The starting design was a 63-residue minibinder, modelled with one of its strands lying alongside a strand of its target, an S-adenosylmethionine-dependent methyltransferase from Pseudomonadota. The structures and the changes in binding described here were all computed, and none was measured.

Target: MSRLNTFIARLQAQKTLLEWAAAKLRSAGDQLQGPVIELGLGNGRTFDHLRELLPDRRIIAFDRTLDANPRSTPPAEDLVLGDIRTTAPAFAERFGAIGVLLHADLGNGVPANEAVLQRWLPDVVVRLTRSRAIVISSTQLEHPKLAALSLPPTVPEGRYYAYVRR

Starting design: MIDLSNAVRVSREEVERVLRRLPPEVRRAVRAALRTGRSLMFFLGDRLYAVRGGEMYEVLPRR

A model of the two together, with the target as the first chain:
């Protein structure tokens, strides 16, 4: 598979899972109250899409840098700047495990980088999310409190991942 | 949830003291946000700060 085709397939899986997770959250309504959390803002593309899908929810983004297009940049109260390994624990200490949908877009498909993420990212995800939260991630997450979900049939295995927070 | 109604403006003199304690990458981004009016939050230890409209605020914990 060419690098272009791999990139398109990843974006298609990402978009499909974001839409699928948002629909699940909308169906839960008041039964699952809380913010959406995005780890990895990047250029803001997925943040912008989540805002369209869930206009009545706060979306709190975490990133080391502010490189997003101004139109895709969160409001002041919705962007936490800094190393996620530092800011996520500080956020959890102050506000608790309040996320009801979390999207982690930190993986890049390079095995060494994925291995480093596995050492800390699952714990961060659990610290930021409440029981029954929906988690979608560009990389696999292993944690006793994260149970894998079956993906929609249109999402190829191994492209994107989904979990429910126990 | 984050609530800016409990925020206190940081004086101009104190802004520089806060900035000097930040990691260089975060400091540069915060300075740029202050200049351009872009919005963000950051932690310094367990203290939470917000930049908005060219000003810095400390977001105090709820009592």
């Amino acid at each position: 598979m060419s690098r272009l085709n791999t990139f398109i397939a990843r974006l298609q899986a990402q978009k499909t899972l974001l839409e699928w997770a948002a629909a699940k959250l909308r169906s839960a309504g008041d039964q699952l109250q809380g913010p959406v959390i995005e780890l990895g803002l990047g250029n803001g593309r997925t943040f912008d899409h989540l805002r369209e899908l869930l206009p009545d929810r706060r979306i709190i983004a975490f990133d080391r840098t502010l490189d997003a297009n101004p139109r895709s940049t969160p409001p002041a109260e919705d962007l936490v700047l800094g190393d996620i390994r530092t800011t996520a624990p500080a956020f959890a200490e102050r506000f608790g495990a309040i996320g009801v949908l979390l999207h982690a877009d930190l993986g890049n498909g390079v095995p060494a980088n994925e291995a480093v993420l596995q050492r800390w990212l699952p714990d961060v995800v659990v610290r930021l999310t409440r029981s029954r939260a929906i988690v979608i991630s560009s990389t696999q997450l292993e944690h006793p409190k994260l149970a894998a979900l079956s993906l929609p049939p249109t999402v190829p295995e191994g492209r994107y991942y989904a979990y429910v927070r126990r | 949830m984050i609530d800016l109604s409990n925020a206190v403006r940081v004086s101009r003199e104190e802004v520089e003291r806060v900035l000097r304690r930040l990691p260089p990458e975060v400091r540069r981004a915060v300075r740029a946000a202050l200049r351009t009016g872009r919005s963000l939050m950051f932690f310094l230890g367990d203290r939470l700060y917000a930049v908005r409209g060219g000003e810095m605020y400390e977001v105090l914990p709820r009592r």

The binder's Met41 made backbone hydrogen bonds with the target's Leu79 and Leu81. Nearby, binder Phe43 rested against target Val80, Ala90 and Phe91, and binder Leu48 against the helical Arg94 and Phe95. The binder's N-terminus reached the target's Pro35, Arg58 and Glu77, while its Arg38 lay along the target loop carrying Leu66 and Pro70.

The first variant, R38F, left the binder's predicted hold on the target about as it was. In its binder loop, Arg38 had packed against the target's Leu66 and Pro70 and hydrogen-bonded to Thr73 and the Ala68 backbone. Phenylalanine cannot make those bonds, but it touched Leu66 and Ala76, perhaps a fair exchange. The starting sequence remained the working design.

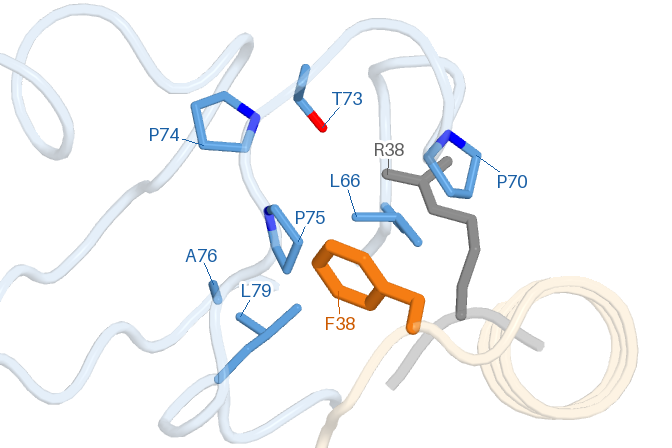
R38F, with the old side chain in gray, the new one in orange and target residues, including Leu66, Pro70 and Ala76, in blue. In every panel, a dashed line is a polar contact in that particular model; only those that persist from model to model count as bonds in the text.

With E25Y and R38T together, predicted affinity fell sharply. Glu25, in the binder's second helix, had only grazed the target's Arg64 and Thr65, and threonine at 38 offers much less reach than arginine. The variant could not be placed reliably, so neither mutation can be singled out.

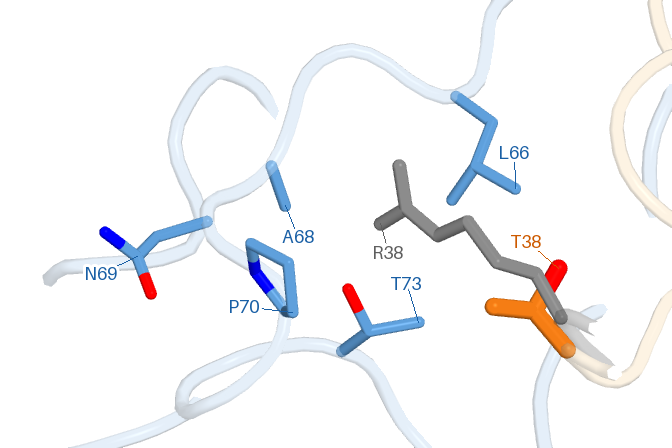
R38T laid onto the earlier pose, near target Leu66, Ala68, Pro70 and Thr73.

R38A with M41Y produced much looser computed binding, again without a trustworthy pose. Alanine removed most of the side chain at 38, while tyrosine put a rigid ring where the binder's flexible Met41 had fitted against target Glu77 and Leu79. Either could have been responsible.

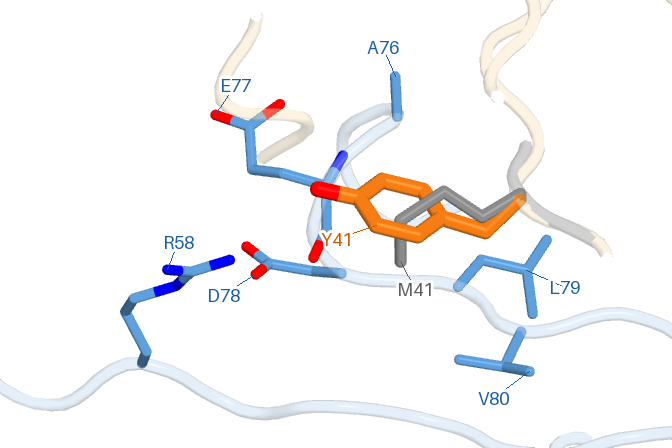
M41Y laid onto the earlier pose, beside target Glu77, Leu79 and Val80.

The I2S and M41F variant also had far lower predicted affinity, and its placement was uncertain. Serine gave up the hydrophobic bulk that binder Ile2 had set against target Glu77 and Phe95. The pairing strand may also have had no room for a ring at 41.

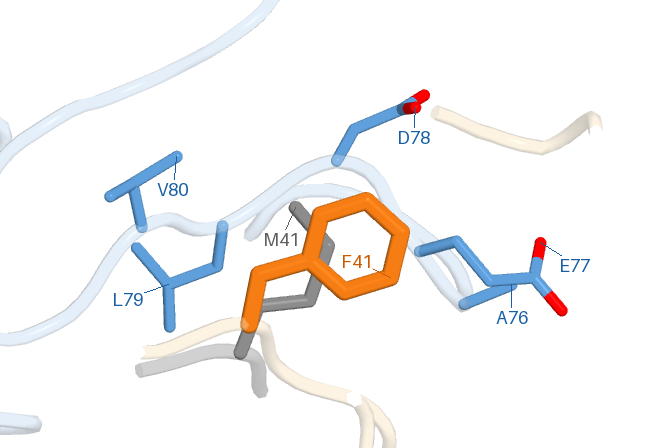
M41F beside target Glu77, Leu79 and Val80.

S39A had essentially no computed effect on binding. Serine and alanine in this binder loop both touched the target's Ala76, suggesting that the hydroxyl contributed little. The working design stayed the same.

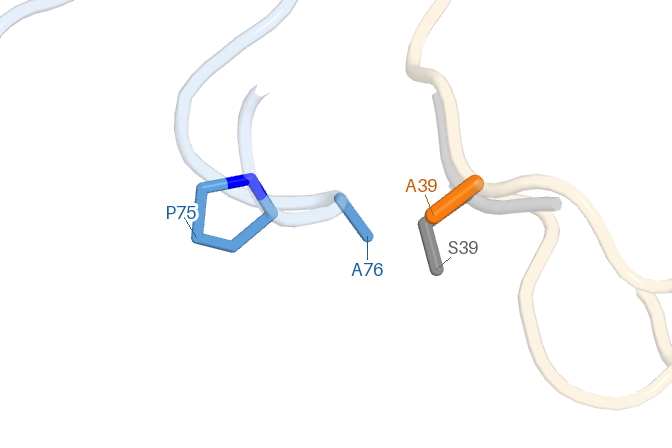
S39A next to target Pro75 and Ala76.

In the prediction, M1F with F43Y badly impaired binding and gave no dependable pose. The binder's Met1 had leaned on target Pro35 and Arg58. Tyrosine at 43 would bring a hydroxyl into the nonpolar patch of target Val80, Ala90 and Phe91, a plausible cost, though it was never tested alone.

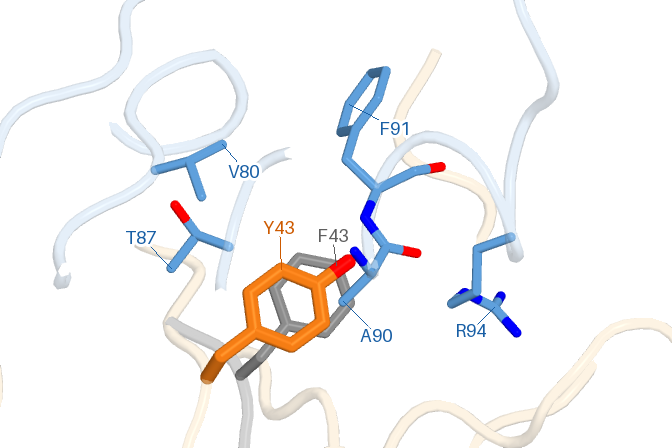
F43Y among target Val80, Ala90 and Phe91.

I2Q with F43W loosened the modelled hold greatly. Glutamine made binder position 2 polar where it had met target Phe95, and tryptophan enlarged the ring facing target Val80 and Phe91. Without a credible pose, the two effects could not be separated.

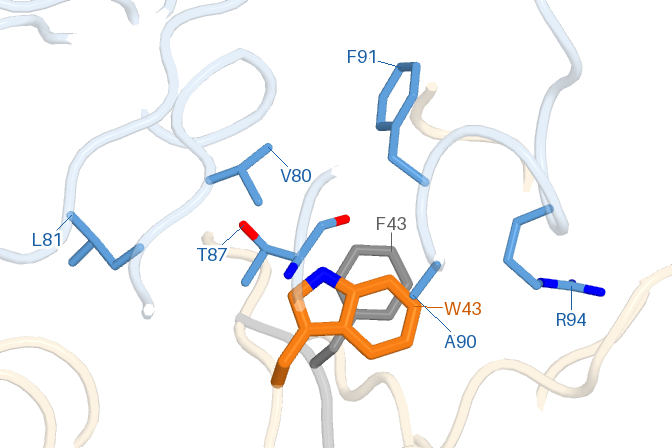
F43W with target Val80, Ala90, Phe91 and Arg94.

With A29G, predicted affinity rose. Ala29, in the binder's second helix, had just brushed the target's Leu81, and glycine brushed both Leu81 and Leu66. Losing the methyl might have let the helix settle closer, but such light contacts do not really explain the gain. This became the working design.

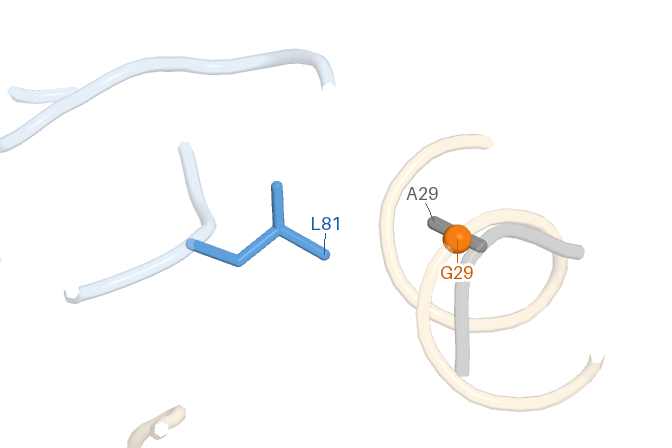
A29G near target Leu81.

Combining R38F and S39A on that background produced tighter predicted binding. In the working design, binder Arg38 had retained only its contact with target Leu66, whereas phenylalanine covered Pro70 as well, a nonpolar surface suited to a ring. Ala39 kept target Ala76 and added Glu77. Each mutation had been neutral in the starting design, so the gain may have depended on their pairing or on Gly29. Both were carried forward.

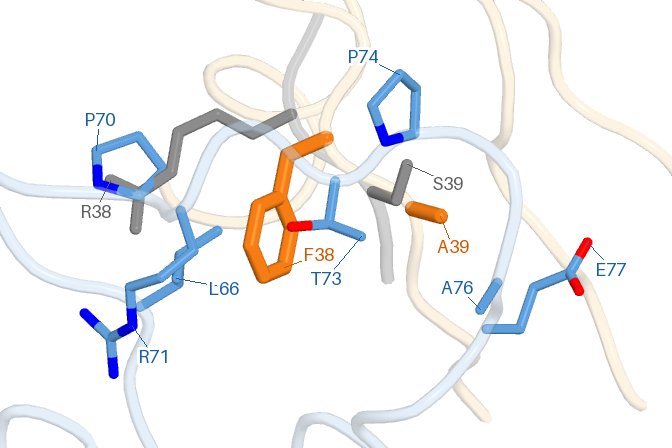
R38F and S39A with target Leu66, Pro70, Ala76 and Glu77.

The F43L variant's computed affinity was far below that of the new working design. Binder Phe43 had spanned target Val80, Thr87, Ala90 and Phe91; leucine lost Val80 and Phe91, picked up Thr86, and the pose shifted. Binder Met41 and Arg62 found target Phe95, and Arg62 also met Arg94, but binder Leu48 left Phe95 and Val26 left target Leu81. The smaller side chain apparently could not keep the binder seated.

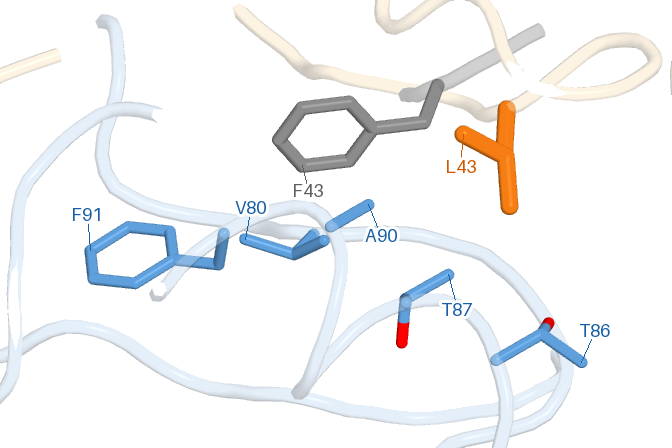
F43L among target Val80, Thr86, Thr87, Ala90 and Phe91.

L40F with V51N was predicted to be strongly unfavorable. On the binder's pairing strand, Leu40 had touched target Leu79, and phenylalanine added Leu66 and Leu81. On the next strand, position 51 traded a glancing contact with target Glu77 for one with Ala76. Binder Ile2 regained a backbone hydrogen bond to target Arg58, but binder Val26 lost Leu81. The ring may have crowded out that helix contact, or asparagine, a poor strand former, may have unsettled the sheet.

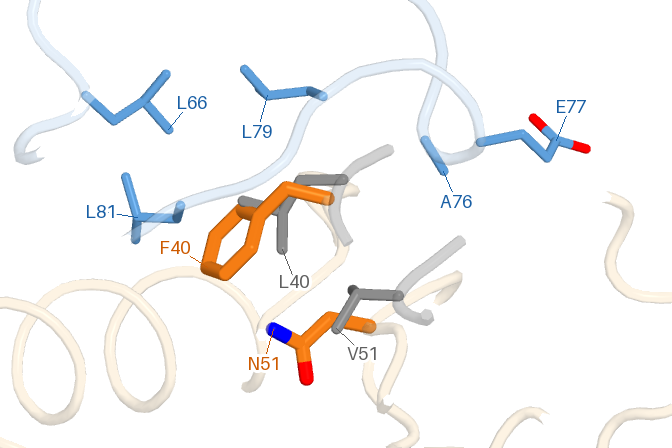
L40F and V51N with target Leu66, Ala76, Glu77, Leu79 and Leu81.

The M41K and R63Y variant was also severely impaired in the model. Binder Met41 had packed against target Glu77 and Val80 while pairing with the Leu79 and Leu81 backbone. Lysine kept no lasting contact, and the binder moved. Its terminal residue 63 was unengaged before and after, so a charge in the strand interface is the likelier culprit, though this is an inference.

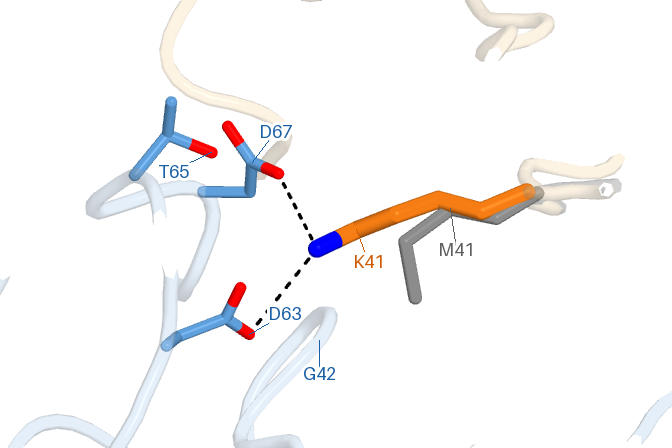
M41K, with the old binder laid onto the new pose, near target Gly42, Asp63, Thr65 and Asp67.

I2Y with F42I left the predicted hold essentially unchanged. Like Ile2, the binder's tyrosine lay against target Ile60, Phe91, Phe95 and Ile98, but it swapped Pro35 for Arg58 and hydrogen-bonded to Asp78. Binder position 42 only skimmed target Leu81 in either form. A backbone hydrogen bond to target Arg94 passed from binder Leu60 to Asp46. The exchanges seem to have balanced, and neither mutation was kept.

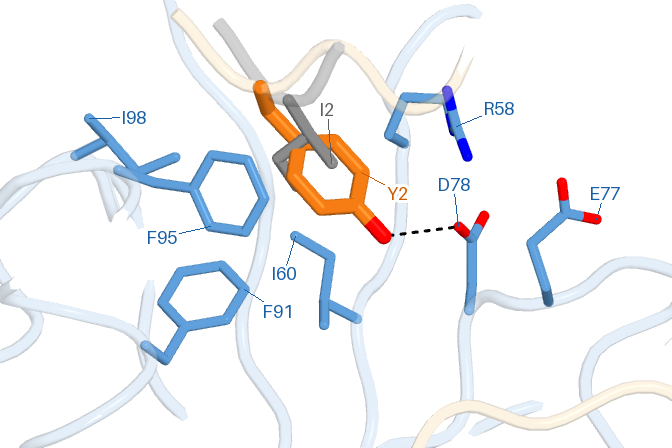
I2Y with target Arg58, Ile60, Asp78, Phe91, Phe95 and Ile98.

For F43W alone, predicted affinity dropped steeply. The binder's tryptophan kept target Val80, Ala90 and Phe91, and reached Phe95 while losing Thr87. With leucine also faring poorly, this suggests a site that selects for the size and shape of phenylalanine, beyond simple hydrophobicity.

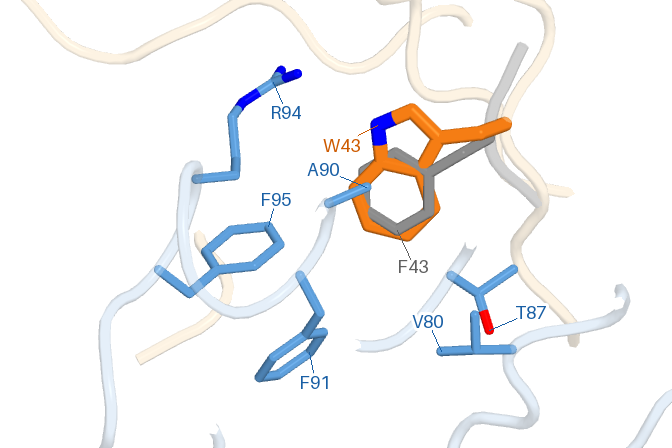
F43W among target Val80, Thr87, Ala90, Phe91 and Phe95.

R63L gave equivalent computed binding and was not retained. Neither side chain at the binder's C-terminus made a persistent contact with the target, so there was probably little to gain or lose.

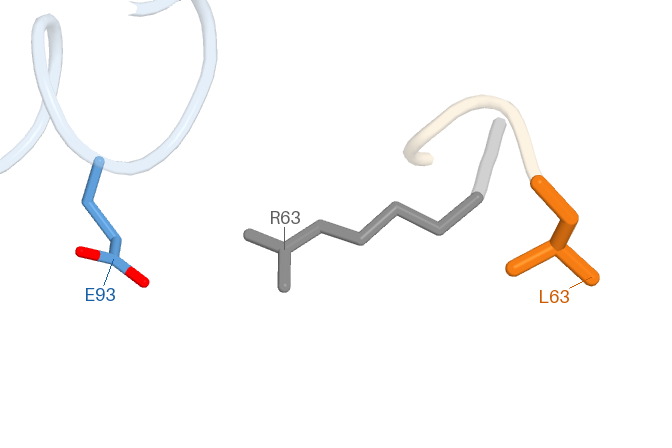
R63L near target Glu93.

The G37I variant's predicted affinity was lower than the working design's. Neither glycine nor isoleucine at this binder position engaged the target, so the contacts offer no explanation. Glycine may permit a loop conformation, just before Phe38, that a branched residue would strain.

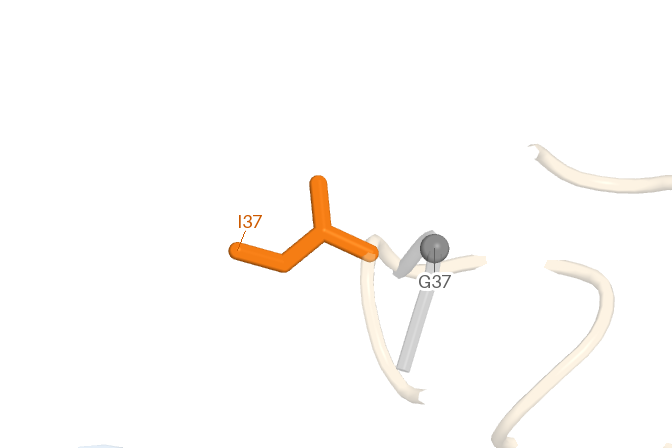
G37I, with no target residue close enough to be drawn.

The best design overall carried A29G, R38F and S39A. It was predicted to bind far better than the starting design, with a confidently modelled interface.

Final design: MIDLSNAVRVSREEVERVLRRLPPEVRRGVRAALRTGFALMFFLGDRLYAVRGGEMYEVLPRR

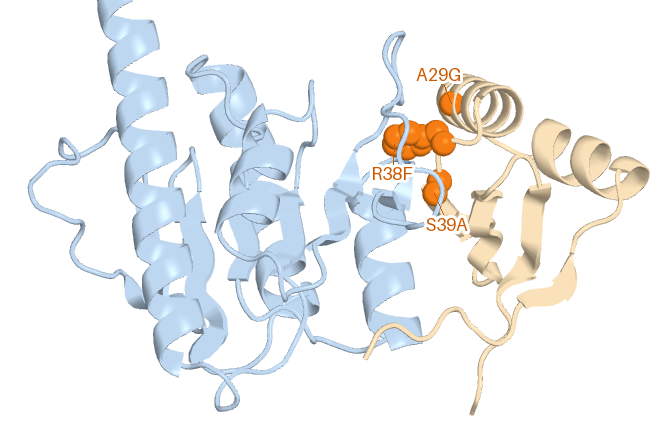
The final complex, with the target in pale blue, the binder in pale orange and the side chains that differ from the start as orange spheres.

For this target, the predictions favor a binder strand paired with the backbone of Leu79 and Leu81, with a flexible, uncharged methionine at binder position 41 and leucine at 40. Most clearly, they favor phenylalanine at 43, facing target Val80, Thr87, Ala90 and Phe91. Binder position 2 seems to need a sizeable hydrophobic or aromatic side chain against target Ile60, Phe91, Phe95 and Ile98. Toward the target's Leu66, Pro70 and Ala76, the preferred combination was binder Phe38 and Ala39, with glycine at 29.

Around that core, the final model had binder Val26 on target Leu81, binder Leu48 on Arg94 and Phe95, and the backbone of binder Val59 and Leu60 bonded to Arg94. Salt bridges joined binder Glu25 to target Arg64 and binder Arg52 to target Glu77.

The predictions argue against leucine or tryptophan at binder position 43 and isoleucine in place of Gly37. Rings at 40 or 41, lysine at 41, tyrosine at 43, and serine or glutamine at 2 also look risky, although each was tried only alongside another mutation.